Client: The target is an autotransporter outer membrane beta-barrel domain-containing protein from Pasteurellaceae, possibly just one domain of it: MHAESGQLVLKQGSLTVANIILGEKSELMFASDYELNGKFTHQGKFTFAHHEPTPVFKNVTINEDYQGHNGTLHLSADFNGTTNPTDTLFIRGNATGKTRVAIHHIGADAENAVNGVKIIETNTSTDNAFV

The starting design is a 74-residue minibinder: SKREIYHFYNKETGLYTLRSNDGKILYIGKSYDDYYEYDEDATTIDEDELNKLLKENPDATSVIIADGKLIFIN

Modelled complex:
Amino acid sequence: MHAESGQLVLKQGSLTVANIILGEKSELMFASDYELNGKFTHQGKFTFAHHEPTPVFKNVTINEDYQGHNGTLHLSADFNGTTNPTDTLFIRGNATGKTRVAIHHIGADAENAVNGVKIIETNTSTDNAFV
Amino acid sequence: SKREIYHFYNKETGLYTLRSNDGKILYIGKSYDDYYEYDEDATTIDEDELNKLLKENPDATSVIIADGKLIFIN
């Protein structure tokens, strides 16, 4: 039996509460730019959603500390050789713990970016916070 | 100072590299190629619905996201 992850899609806006916990068997998905105003604990799947045929690359911001508890972060990038757009996670606080990063590449042929594309920015981060 | 994590991709090997702005290699490996859509029966919450839930739970200090649901805790 294939277990469903329990998908919750947040559309435009923000969520403000002191603590946000993404549970182990849940997938939190973002359909647009979004702000999370609370300490974030990540045990599940954190996904930047894309709707075909035209992907929309998004910025999601966590405005406080972030703690990974072996959750996964799913984001997309398009190495088109010019703009190289990507989903991007901003963490205004400090990132700790462990989060696994899974990157989906849009398009038939990716072009390498010489300097790479920024996918995550934090205030501070322990070395293994994202793997 | 700010930490920035960059994604580099080698299309010939299919391997990505995560590297921080101080030059450290954090990971080299494959990426998974399967997530941009949500199921038709996924729970979707727009801005008006979320604001209503927050107003209905004004003393909540925590939200747990479990099984596609928001659970508000005081």

How does it sit?

Consultant: All structures and binding outcomes here are computational estimates, and none has been measured. The binder's first strand pairs with the target's Val117 to Thr122 stretch. Its fourth strand runs along target Gln7 to Lys11, and its fifth along target Ala18 to Gly23. A binder loop carrying Tyr32, Tyr36 and Tyr38 lies against a histidine-rich surface that includes target His50, His51 and His104.

Client: The first candidate is D33T. In that loop, Asp33 only grazes target His104. What happens?

Consultant: Predicted affinity is about the same, so the starting design is still the current lead. Thr33 grazes target His105 instead, and binder Tyr32 gains backbone hydrogen bonds to target Ile103 and His105. Neither side chain engages much, which may be why the charge matters little.

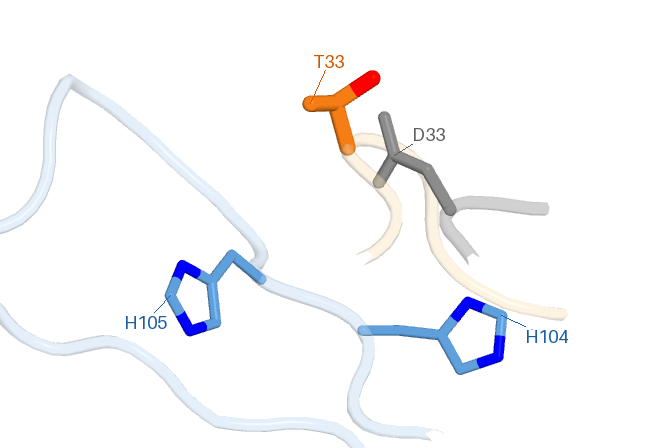
D33T beside target His104 and His105, with the old side chain gray, the new one orange and target residues blue. Each close-up shows one of several predicted models, with close polar atoms joined by dashes; the text follows the consensus of the predictions, so the two can differ.

Client: What about Y9F? Tyr9, on the first strand, rests against target Phe79 and Ala110.

Consultant: The calculation is indifferent, and the swap is not kept. Phe9 has the same partners, suggesting that the ring does the work and the hydroxyl is dispensable.

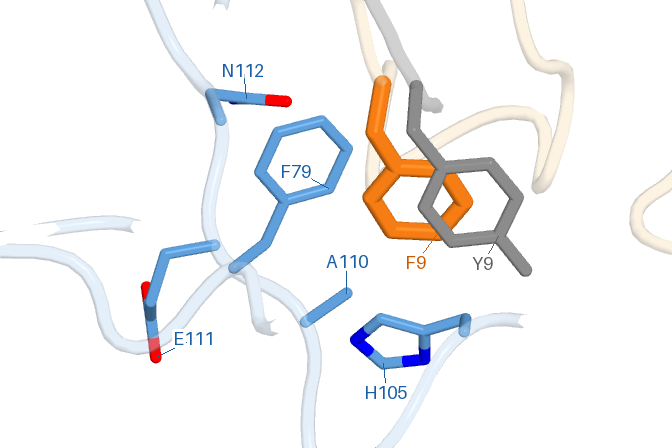
Y9F with target Phe79, His105, Ala110, Glu111 and Asn112.

Client: Y27L replaces a third-strand tyrosine that leans on target Val131.

Consultant: This candidate is expected to bind about as well as the current lead, which stays. Leu27 only brushes target Val101 and Val131, so the ring's contact at the end of the target chain seems to contribute little.

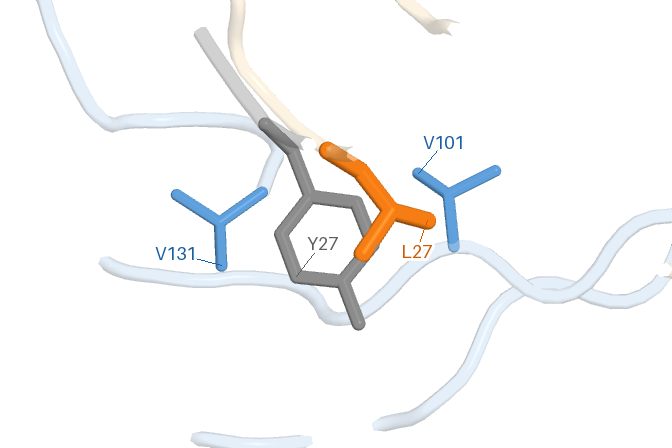
Y27L near target Val101 and Val131.

Client: Now L18I with T43D. Leu18, on the second strand, contacts target Val101 and Val131. Thr43, on the fourth, pairs with the backbone of target Gln7 and Val9 and lies against Leu8.

Consultant: Predicted affinity is lower, and both are dropped. Ile18 keeps only Val101, while Asp43 keeps only the backbone link to Val9. Aspartate is a poor strand former and an awkward neighbor for leucine, so it may loosen the pairing, but neither swap is seen alone.

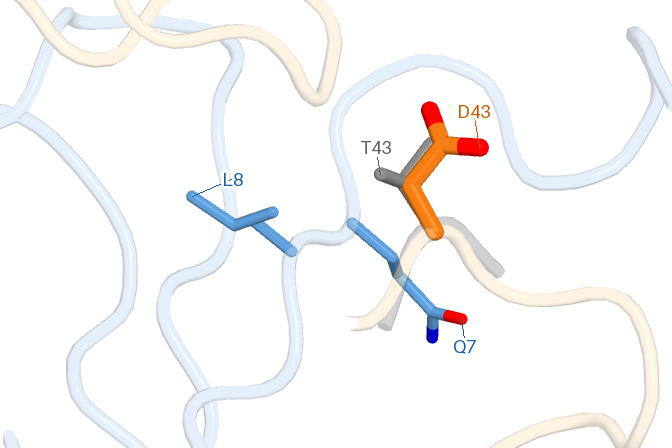
T43D beside target Gln7 and Leu8.

Client: How does R3Y fare? Arg3, on the first strand, pairs with the backbone of target Thr122, touches Ser125 and forms a salt bridge with Asp127.

Consultant: It is expected to be a stronger binder and becomes the current lead. Tyr3 gives up the salt bridge, retains the other contacts and adds packing against target Thr124. A broad ring covering this loop may be worth more than a charge pair that competes with water.

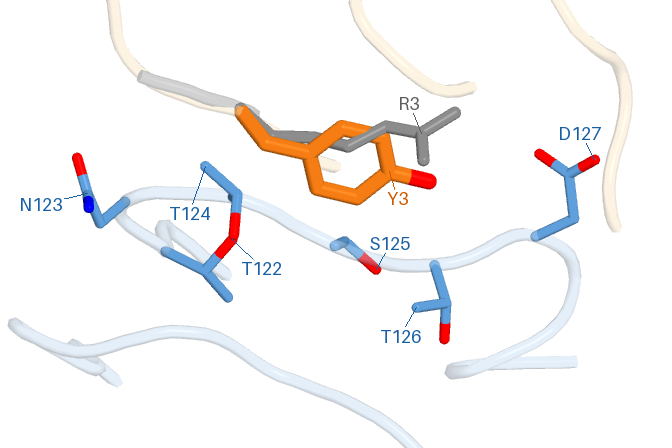
R3Y along target Thr122 to Asp127.

Client: On the same strand, I5V shortens Ile5, which both pairs with and packs against target Ile119 and Ile120, and also meets Phe130.

Consultant: Predicted affinity holds steady, so the current lead keeps isoleucine. Val5 preserves all those contacts. Both residues are beta-branched and hydrophobic, and the extra carbon appears unnecessary.

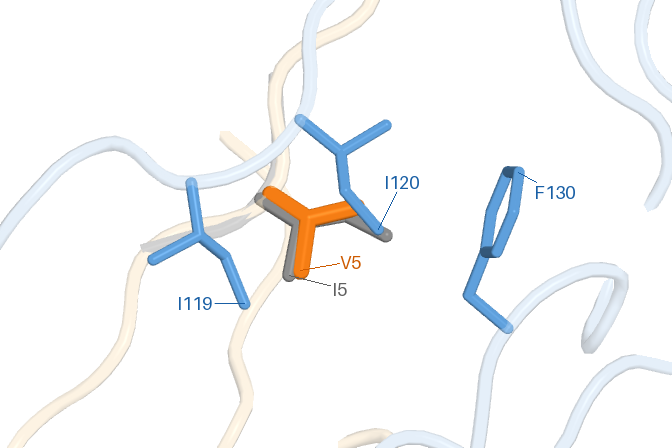
I5V with target Ile119, Ile120 and Phe130.

Client: L50F is in the binder's helix, where Leu50 sits against target Leu15.

Consultant: It is neither favored nor disfavored by the calculation, and is left out. Phe50 reaches target Val17 as well, but binder Thr43 and Ile45 lose backbone bonds to target Gln7 and Lys11, respectively. Extra packing and poorer strand pairing may cancel.

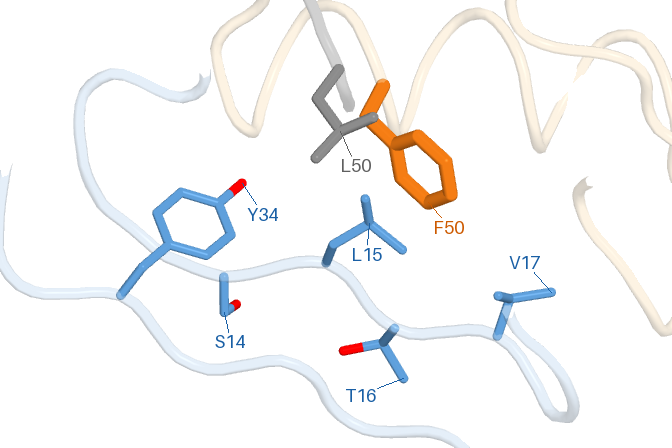
L50F with target Ser14, Leu15, Thr16, Val17 and Tyr34.

Client: Take Y27F with S62G. In the current lead, Tyr27 just skims target Val131, while Ser62, on the fifth strand, touches and hydrogen-bonds to target Asn19.

Consultant: Expected binding is essentially unchanged, and neither is adopted. Phe27 still skims Val131. Gly62 loses the hydrogen bond, though binder Thr61 gains one to Asn19 involving the backbone. The serine side chain looks optional, at least in this combination.

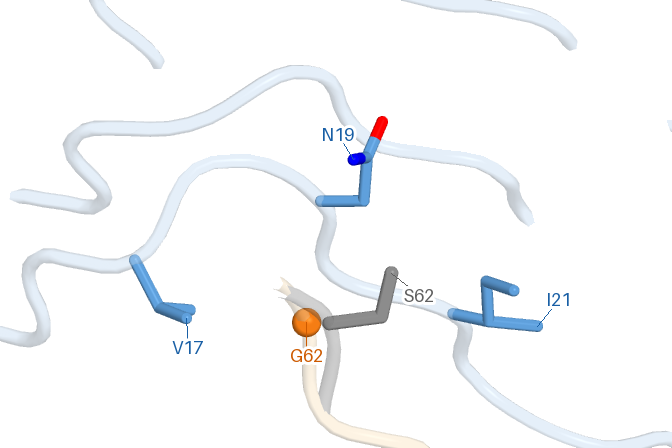
S62G near target Val17, Asn19 and Ile21.

Client: What about I5V together with D34G? Ile5 lies against target Ile119, Ile120 and Phe130, and the loop residue Asp34 has only glancing contact with target His74 and His104.

Consultant: The pair is favored by the calculation, and this candidate, with Tyr3 retained, is now the current lead. Val5 keeps the same contacts. Gly34 and binder Tyr32 form backbone hydrogen bonds with target His105, and binder Ser31 meets target Ile103. Since I5V alone makes no appreciable difference, D34G is the likely cause. Glycine's flexibility and lack of a side chain may let the loop settle closer.

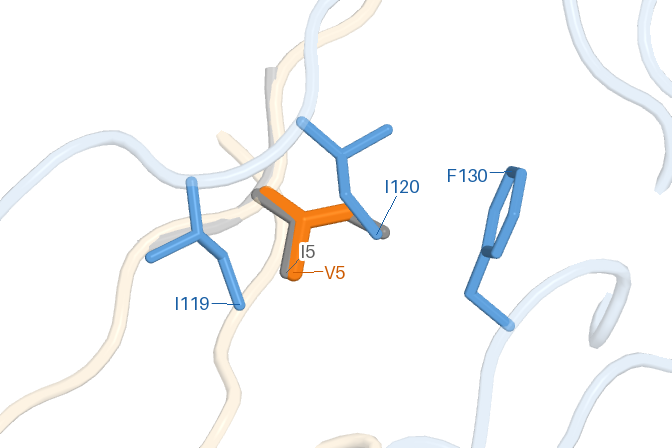
I5V against target Ile119, Ile120 and Phe130.

Client: E4I and D39S remove acidic residues. Glu4, on the first strand, forms a salt bridge with target Lys118 but is close to the like-charged Glu121. Asp39, in the loop, touches target Gln7 and makes a backbone hydrogen bond with it.

Consultant: Predicted affinity stays level, so the current lead stands. Ile4 packs against Lys118, and Ser39 hydrogen-bonds to Gln7. Shedding both an attraction and a repulsion at position 4 may be an even trade.

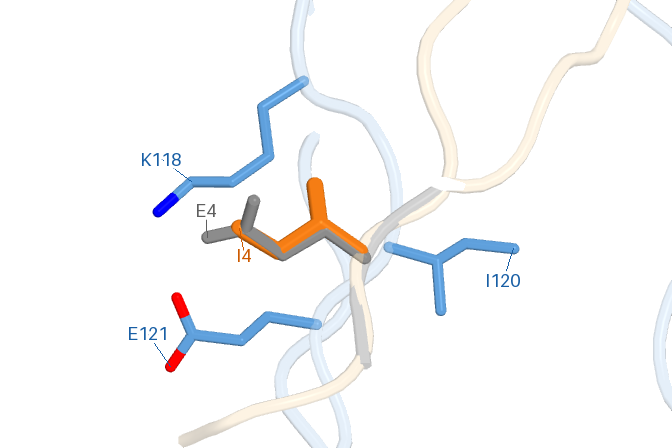
E4I with target Lys118, Ile120 and Glu121.

Client: L26W and I65Y both add bulk. Leu26, on the third strand, lightly touches target Phe130 and Val131. Ile65, on the fifth, nestles against target Leu8, Leu22 and Leu28, with backbone hydrogen bonds to Ile21, Gly23 and Ser26.

Consultant: This is expected to be a much weaker binder, and both swaps are discarded. Trp26 lies against Phe130. Tyr65 keeps the leucine contacts and spreads onto target Ser26 and Glu27, but loses the hydrogen bond to Ser26. Binder Tyr35 and Glu37 also lose bonds to the backbone of target Pro53 and Glu52. Crowding is plausible, though either ring, or both, could be responsible.

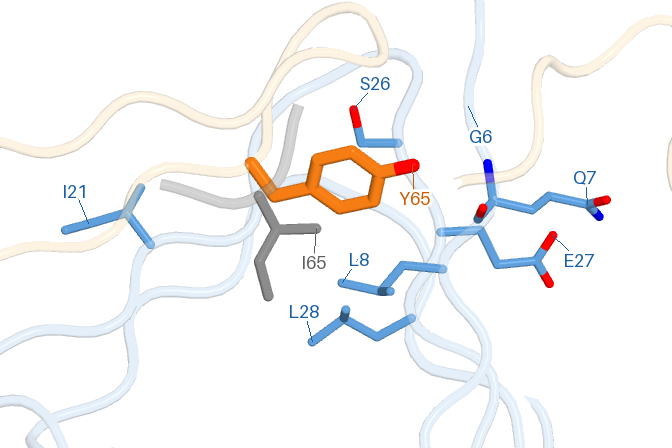
I65Y among target Gly6, Gln7, Leu8, Ile21, Ser26, Glu27 and Leu28.

Client: And T44E? Thr44, on the fourth strand, contacts target Val9 and Lys11.

Consultant: The calculation shows no real preference, and threonine stays. Glu44 keeps Val9 and forms a salt bridge with Lys11, which may be worth little if water competes for it. Meanwhile, binder Gly34 trades its hydrogen bond with target His105 for one with His104, so that particular link seems replaceable.

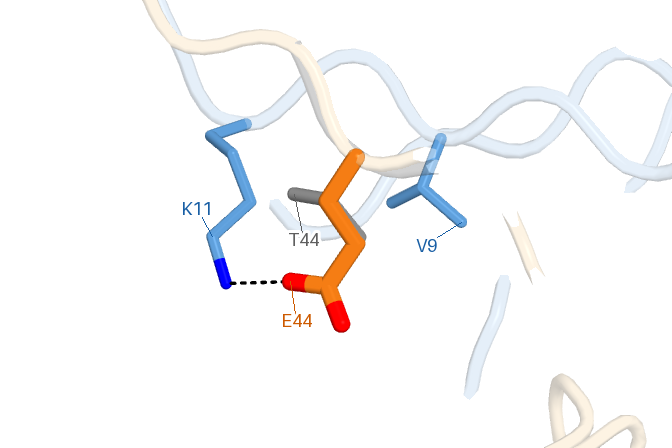
T44E beside target Val9 and Lys11.

Client: Y35W changes the loop's Tyr35, which covers target His50, His51, Glu52, Pro55 and Ile106 and hydrogen-bonds to the backbone of Pro53.

Consultant: Predicted affinity is similar, leaving the current lead in place. Trp35 loses that hydrogen bond but extends its packing to target Pro53 and Thr54. This surface appears to accept either ring, with added coverage perhaps offsetting the lost bond.

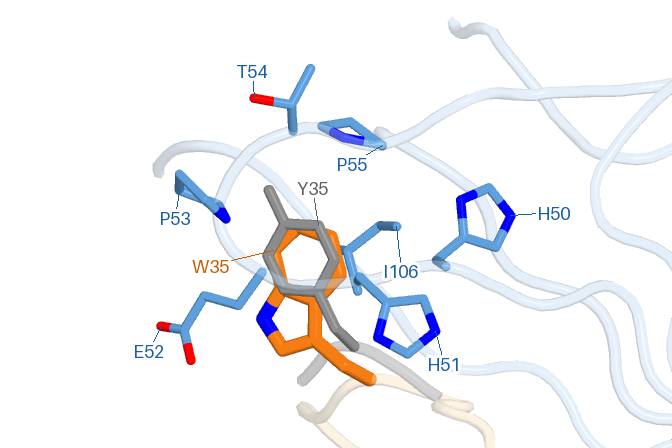
Y35W with target His50 to Pro55 and Ile106.

Client: Consider Y27F with I45E. Tyr27 now rests on target Val131. Ile45, on the fourth strand, contacts target Leu8 and pairs with the backbone of Val9 and Lys11.

Consultant: The combination is disfavored by the calculation and set aside. Phe27 still meets Val131, but Glu45 has no stable contact with the target. Because Y27F is tolerated alongside S62G, I45E is the stronger suspect. A charge facing Leu8 could cost both hydrophobic packing and strand pairing.

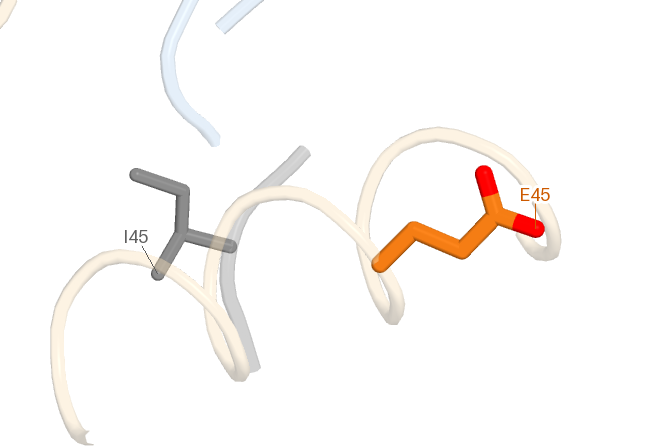
I45E, with the old binder laid onto the new pose and no target residue near enough to draw.

Client: L26A trims Leu26, with its light touch on target Phe130 and Val131.

Consultant: A weaker binder is expected, so leucine stays. Ala26 makes no lasting target contact, and binder Lys24 loses its hydrogen bond to target Asn128. Such faint contacts hardly explain the result. Leucine may support the binder's own fold, and since the tryptophan candidate is also disfavored, size alone may not be enough.

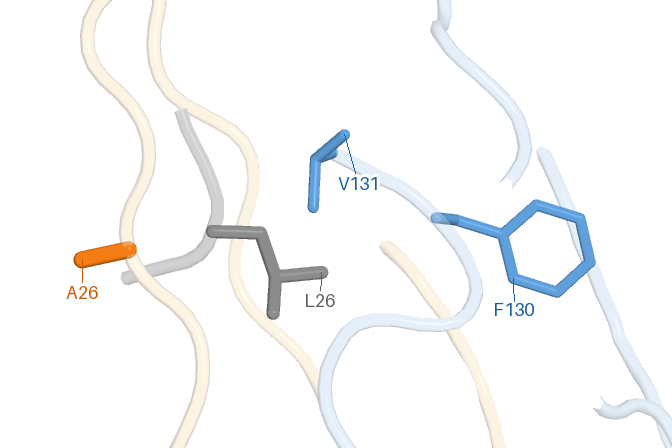
L26A near target Phe130 and Val131.

Client: What does A66L do? Ala66, on the fifth strand, is only just in contact with target Ser26.

Consultant: Predicted affinity scarcely moves, and the swap is not taken up. Leu66 merely brushes target Gly23, Glu24 and Ser26, while binder Ile65 loses its hydrogen bond to Ser26. This polar edge seems to offer leucine little to pack into.

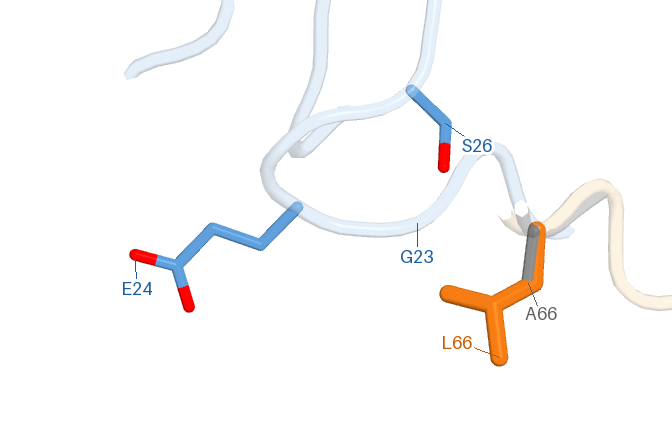
A66L near target Gly23, Glu24 and Ser26.

Client: Which design is best overall?

Consultant: The current lead, carrying R3Y, I5V and D34G. Its interface is confidently modelled, and it is expected to be a much stronger binder than the starting design. Its sequence is: SKYEVYHFYNKETGLYTLRSNDGKILYIGKSYDGYYEYDEDATTIDEDELNKLLKENPDATSVIIADGKLIFIN

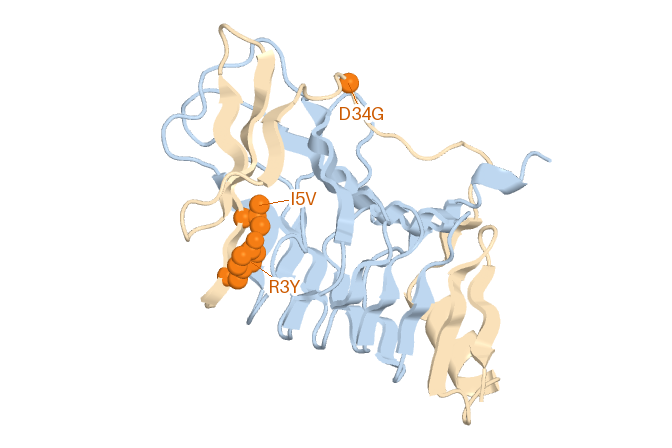
The whole final complex, with the target pale blue, the binder pale orange and side chains that differ from the start as orange spheres.

Client: So what does this target want from a binder?

Consultant: The predictions favor backbone pairing along the binder's first, fourth and fifth strands, supported by hydrophobic side chains. That means valine or isoleucine at position 5 against target Ile119, Ile120 and Phe130, an aromatic ring at 9 against target Phe79, and Ile45 and Ile65 beside target Leu8. They prefer tyrosine to arginine at position 3, over target Thr124 and Ser125. In the loop, they favor glycine at 34, near target His105, with binder Tyr32, Tyr35, Tyr36 and Tyr38 covering the histidine-rich surface; tryptophan also serves at 35.

Positions 27, 33, 44, 50 and 66 tolerate the swaps tried, and a new salt bridge or larger side chain need not raise predicted affinity. The calculation argues against shrinking Leu26 to alanine. Less certainly, because these swaps come in pairs, it argues against acidic residues at 43 or 45, next to target Leu8, and against bulky rings at 26 and 65 together.